Interviewer: The target is a bacterial D-fructose-6-phosphate amidotransferase: MAVYSISSINVKDWDKYREYMELVPAIIEQYGGRYLVRGGEIIADNTNWGLNRIVILEFPTIEQMDAFRNSSEYAPVASIRHEAADTVGFTVSNNE

The starting binder is a nanobody: EVQLVESGGGLVQAGGSLRLSCVASGITLSGRGLAWYRQPPGNERDWVATIARKRTFYADSVKGRFTVSRDNAKNTLYLQMNSLEPEDTATYYCWDYKNKIWGQGTLVTVSS

Where do they meet?

Designer: On a mostly helical target surface, where nonpolar L23, I27, P76, V77 and I80 lie among acidic D15, E19, E22, E29, E73 and E83. Numbering runs sequentially along each chain, without an antibody scheme. All structures and outcomes here are computed, not measured.

Interviewer: With the start as our reference, what about R to K at binder position 53, F to L at 57 and N to S at 99?

Designer: In CDR2, R53 contacts target E19 and E22, and F57 rests on target P76 and I80; N99 in CDR3 has no stable partner. The calculation strongly disfavors this mutant. No reliable pose emerges, leaving the cause open.

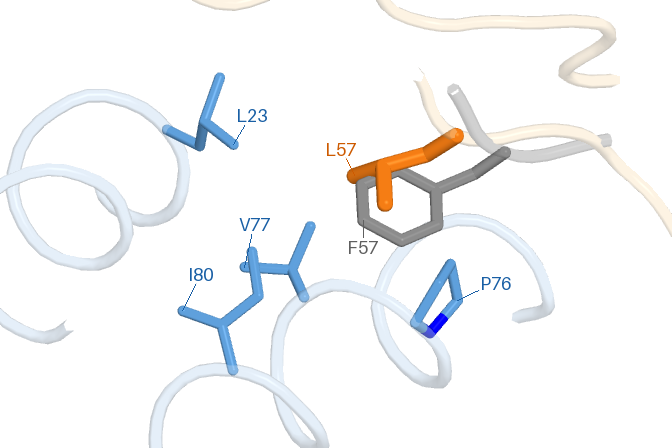
F to L at 57 near target L23, P76, V77 and I80, with the old side chain gray, the new orange and the target blue. These views use one predicted model apiece and draw its polar contacts as dashes; the text goes by what most predictions agree on, which may be fewer bonds.

Interviewer: And G to A at 33, R to Q at 53 and F to Y at 57?

Designer: G33, in CDR1, grazes target L23. The mutant is inferior by the score. A33 meets target E22 and L23, and Y57 hydrogen-bonds to target E19, but lost salt bridges at binder 53 and 55 may outweigh that.

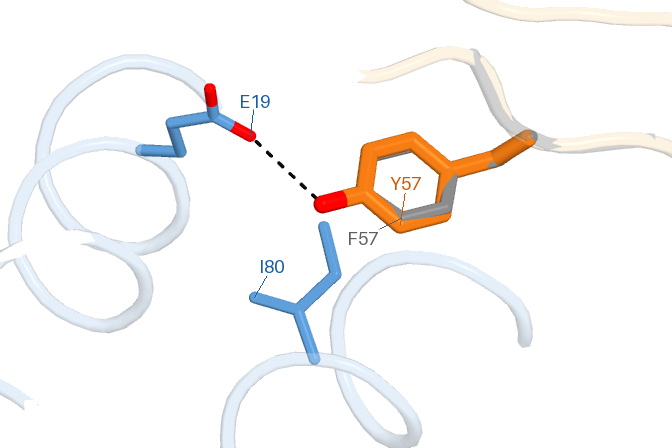
F to Y at 57 near target E19 and I80, the old binder overlaid on the new pose.

Interviewer: Take R to P at 53, F to I at 57 and K to E at 100.

Designer: K100, in CDR3, forms a salt bridge with target E29. This set is heavily disfavored and cannot be placed confidently. Charge repulsion and proline's rigidity are possible contributors.

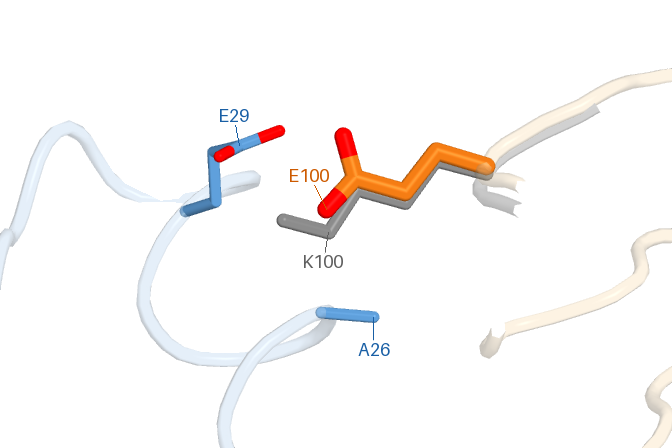
K to E at 100, overlaid on the earlier pose beside target A26 and E29.

Interviewer: What does A to V at position 52 do?

Designer: A52, in CDR2, lies against target E19. Valine is favored by the calculation and enters the reference. It also reaches target L23, probably filling spare room, while binder T50 gains contact with that leucine and the G33 backbone bonds to target E22.

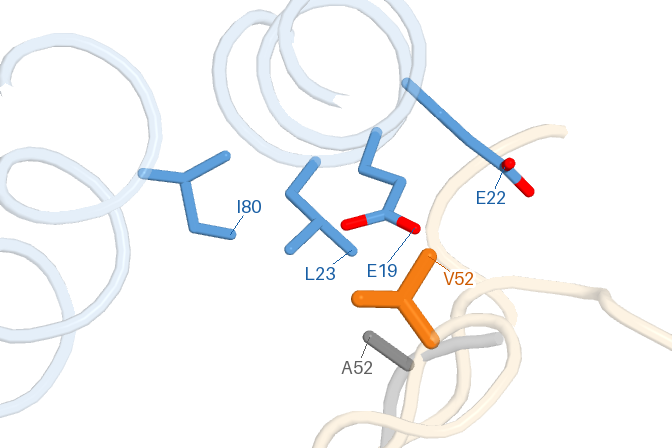
A to V at 52, with target E19, E22, L23 and I80.

Interviewer: And F to W at position 57?

Designer: F57 still covers target P76 and I80. By the score, this mutant is inferior. Tryptophan adds target L23 and V77, while binder T50 loses L23; the contacts don't clearly explain the decline.

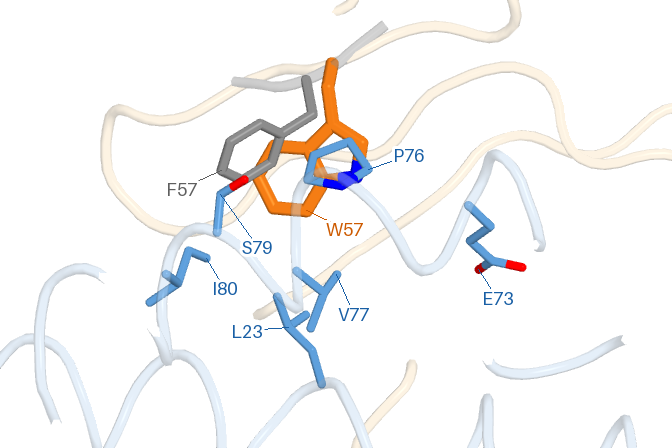
F to W at 57, with target L23, E73, P76, V77, S79 and I80.

Interviewer: How about G to R at 31, V to Y at 52 and R to N at 55?

Designer: G31 brushes target E22, V52 touches target E19 and L23, and R55 pairs with target E19 and E83. The mutant is far inferior, with no dependable pose. Crowding or lost charge pairing could contribute.

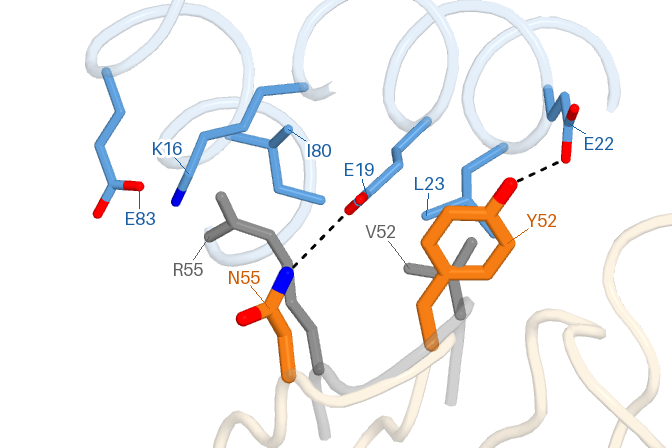
V to Y at 52 and R to N at 55, with target K16, E19, E22, L23, I80 and E83.

Interviewer: Consider G to N at 33, T to V at 50 and R to E at 53.

Designer: These contact target E22, L23 and E19, respectively. The calculation strongly disfavors the set and leaves its placement uncertain. The target's acids may repel the new glutamate.

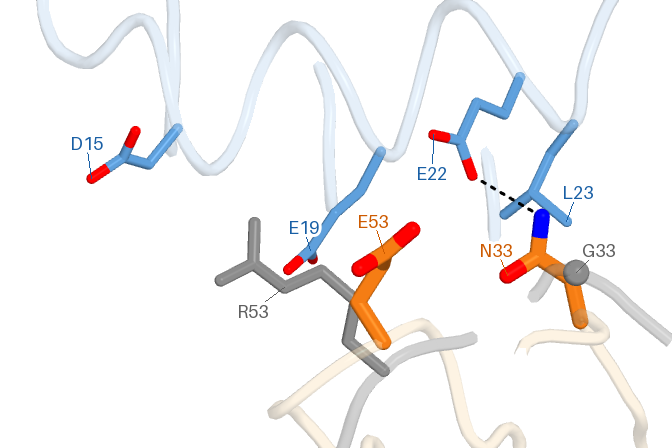
R to E at 53 and G to N at 33, with target D15, E19, E22 and L23.

Interviewer: What of T to V at 50, R to L at 55 and Y to F at 97?

Designer: Y97, in CDR3, lies on target L23 and I27 and hydrogen-bonds to E73. This mutant is disfavored. The pose moves, and F97 keeps nonpolar contacts but lacks the bonding hydroxyl. Losing R55's salt bridges may also matter.

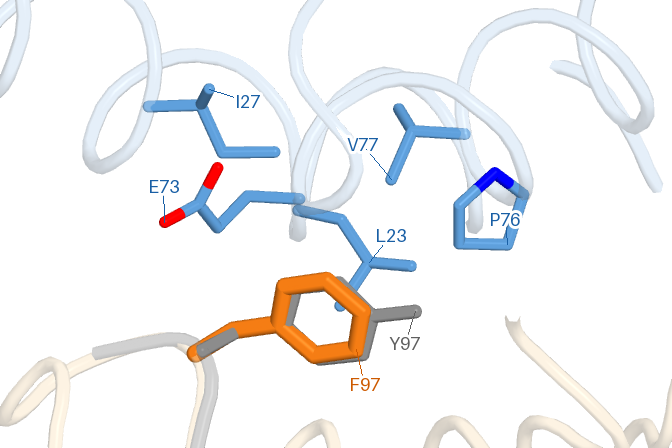
Y to F at 97 near target L23, I27, E73, P76 and V77, the old binder overlaid on the new pose.

Interviewer: And T to I at 50, R to L at 53 and F to S at 57?

Designer: The originals touch target L23, E19, and P76 with I80, respectively. The score rates this far inferior. The binder shifts, bringing I50 onto target E73 and P76 and bonding S57 to the target's S72 backbone, apparently at the expense of contacts around E19.

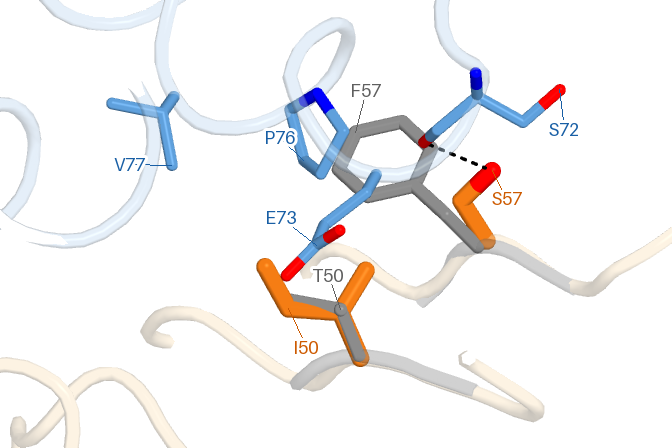
F to S at 57 and T to I at 50 near target S72, E73, P76 and V77, the old binder overlaid on the new pose.

Interviewer: Suppose G to L at 31, G to S at 33 and V to A at 52.

Designer: Both glycines adjoin target E22, and V52 spans target E19 and L23. The mutant is strongly disfavored. S33 picks up target L23, but binder 50 and 52 lose it, so undoing the valine plausibly contributes.

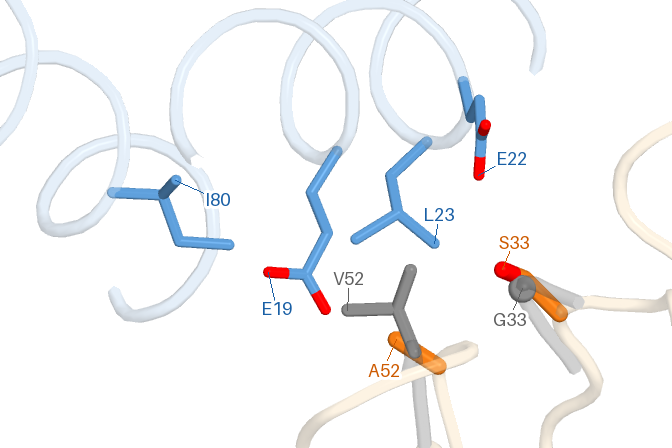
V to A at 52 and G to S at 33, with target E19, E22, L23 and I80.

Interviewer: What about N to E at position 99?

Designer: N99 makes no lasting target contact. The score is essentially unchanged, so the reference stands. Glutamate finds no partner either, which probably explains it.

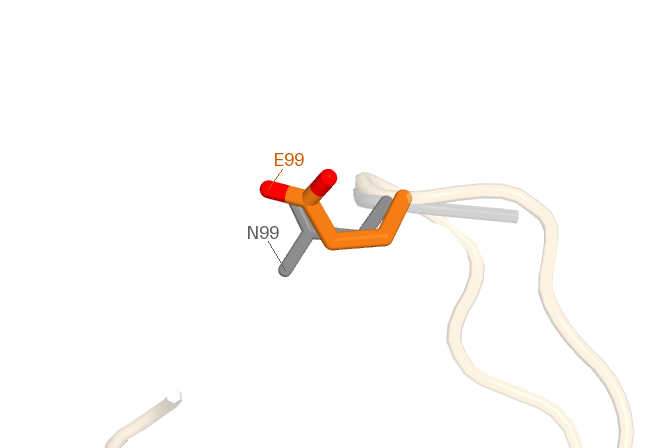
N to E at 99, with no target residue close enough to draw.

Interviewer: And V to S at 52, F to W at 57 and N to E at 99?

Designer: V52 sits on target E19 and L23, F57 on target P76 and I80, and N99 is free. This mutant is superior by the score, and all three mutations pass into the reference. S52 hydrogen-bonds to target E19, W57 bonds to the target's E73 backbone while covering P76 and V77, and binder R53 gains a salt bridge to target D15. Since tryptophan alone is disfavored and glutamate neutral, serine may let the larger ring settle differently, though it is never assessed alone.

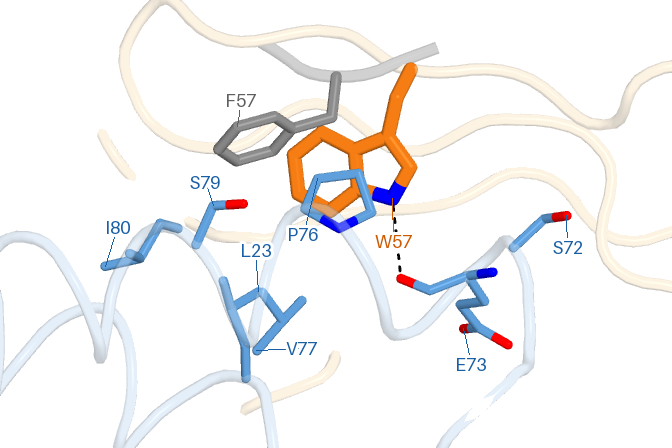
F to W at 57, with target L23, S72, E73, P76, V77, S79 and I80.

Interviewer: How does R to K at position 53 fare?

Designer: R53 now forms salt bridges with target D15 and E19 and bonds to D15's backbone. The calculation disfavors lysine, whose only link is a backbone hydrogen bond to target E19. Charge alone seems insufficient without arginine's reach and branched tip.

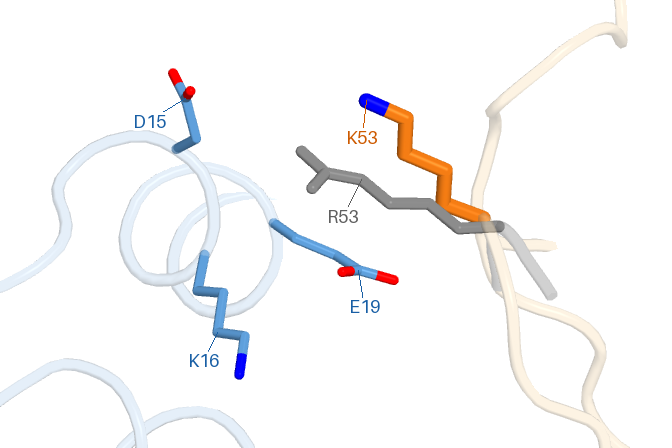
R to K at 53, with target D15, K16 and E19.

Interviewer: And R to K at 53 with T to E at 56 and W to L at 57?

Designer: T56 has no regular partner, while W57 covers target E73, P76 and V77. The combination is far inferior. L57 retains only target P76, K53 hardly reaches target E19, and binder Y97 releases target E73; these losses probably add up.

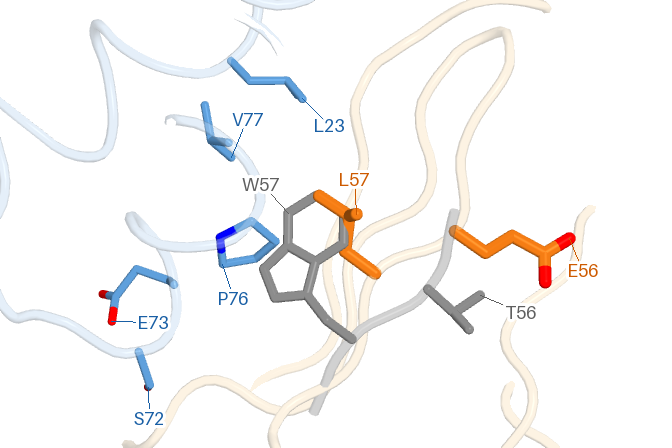
W to L at 57 and T to E at 56, with target L23, S72, E73, P76 and V77.

Interviewer: What about R to S at position 53?

Designer: That replaces the arginine spanning target D15 and E19, and the calculation strongly disfavors it. Serine only skims E19, presumably being too short and lacking the charge. Binder W57 also loses its hydrogen bond.

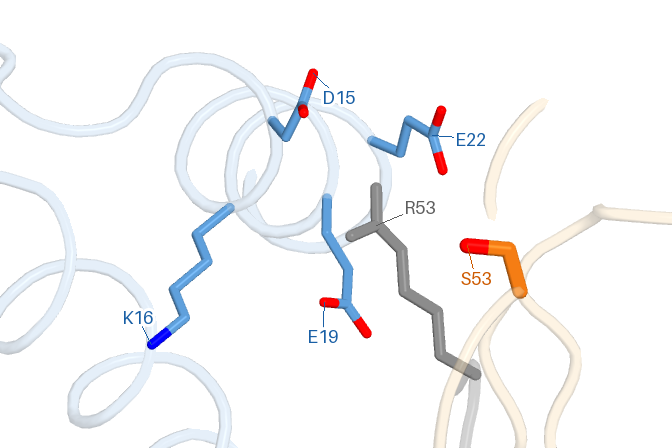
R to S at 53, with target D15, K16, E19 and E22.

Interviewer: And W to N at position 57?

Designer: The ring lies across target E73, P76 and V77. Asparagine is far inferior by the score and yields no trustworthy pose. It can donate hydrogen bonds, so the missing nonpolar surface is the likelier cause.

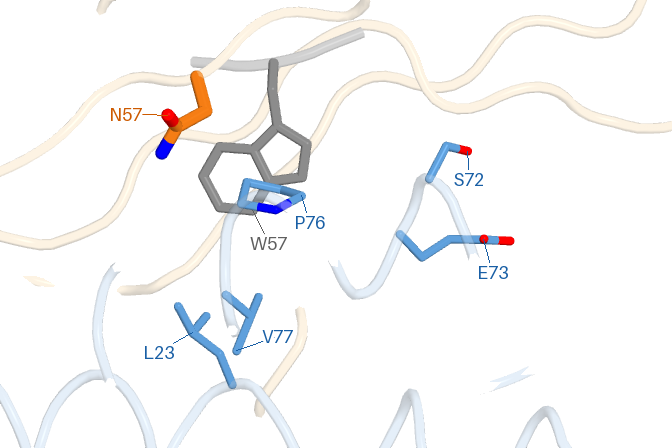
W to N at 57, with target L23, S72, E73, P76 and V77.

Interviewer: How about Y to S at position 97?

Designer: Y97 contacts target L23, I27 and E73. Serine is heavily disfavored, and the pose becomes uncertain. It keeps a hydroxyl but probably cannot reach E73 or cover the nonpolar pair.

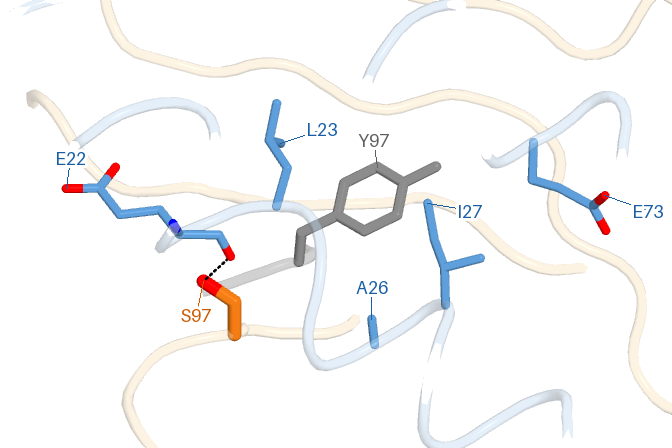
Y to S at 97, with target E22, L23, A26, I27 and E73.

Interviewer: Take R to S at 55, Y to L at 97 and K to G at 100.

Designer: These engage target E83, E73 and E29, respectively. The score puts the mutant far below the reference, with no convincing pose. Removing three partners for the target's acids likely matters, but their shares are inseparable.

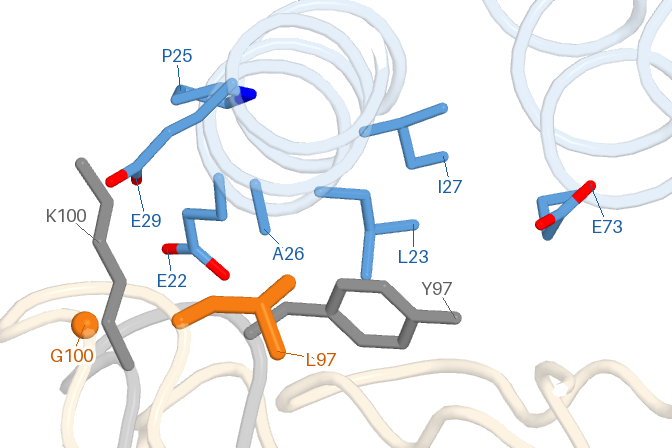
Y to L at 97 and K to G at 100, with target E22, L23, P25, A26, I27, E29 and E73.

Interviewer: Which design is best overall?

Designer: The one with S52, W57 and E99, far superior to the start by the score: EVQLVESGGGLVQAGGSLRLSCVASGITLSGRGLAWYRQPPGNERDWVATISRKRTWYADSVKGRFTVSRDNAKNTLYLQMNSLEPEDTATYYCWDYKEKIWGQGTLVTVSS

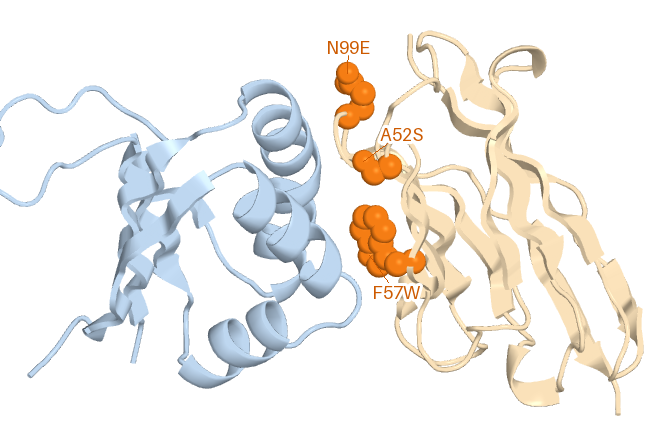
The final complex, target pale blue and binder pale orange, with side chains that differ from the start as orange spheres.

Interviewer: So what does this target want from a binder?

Designer: The predictions favor aromatic rings that cover its nonpolar patch while donating a hydrogen bond: binder Y97 over target L23 and I27, and W57 over target P76 and V77, both bonding to E73. Position 52 suits a compact residue touching target E19 and L23, either valine alongside F57 or, better, serine alongside W57.

Around that patch, they favor positive side chains facing the acids, most clearly arginine at 53 for target D15 and E19. Binder R55 and K100 pair with target E83 and E29, though neither is mutated alone. Framework Y37 and W47 also meet the target around E73 but are never varied, while position 99 accepts asparagine or glutamate.

For predicted binding, avoid replacing R53, even with lysine, shrinking the rings at 57 or 97, or assuming that tryptophan at 57 helps regardless of its neighbors.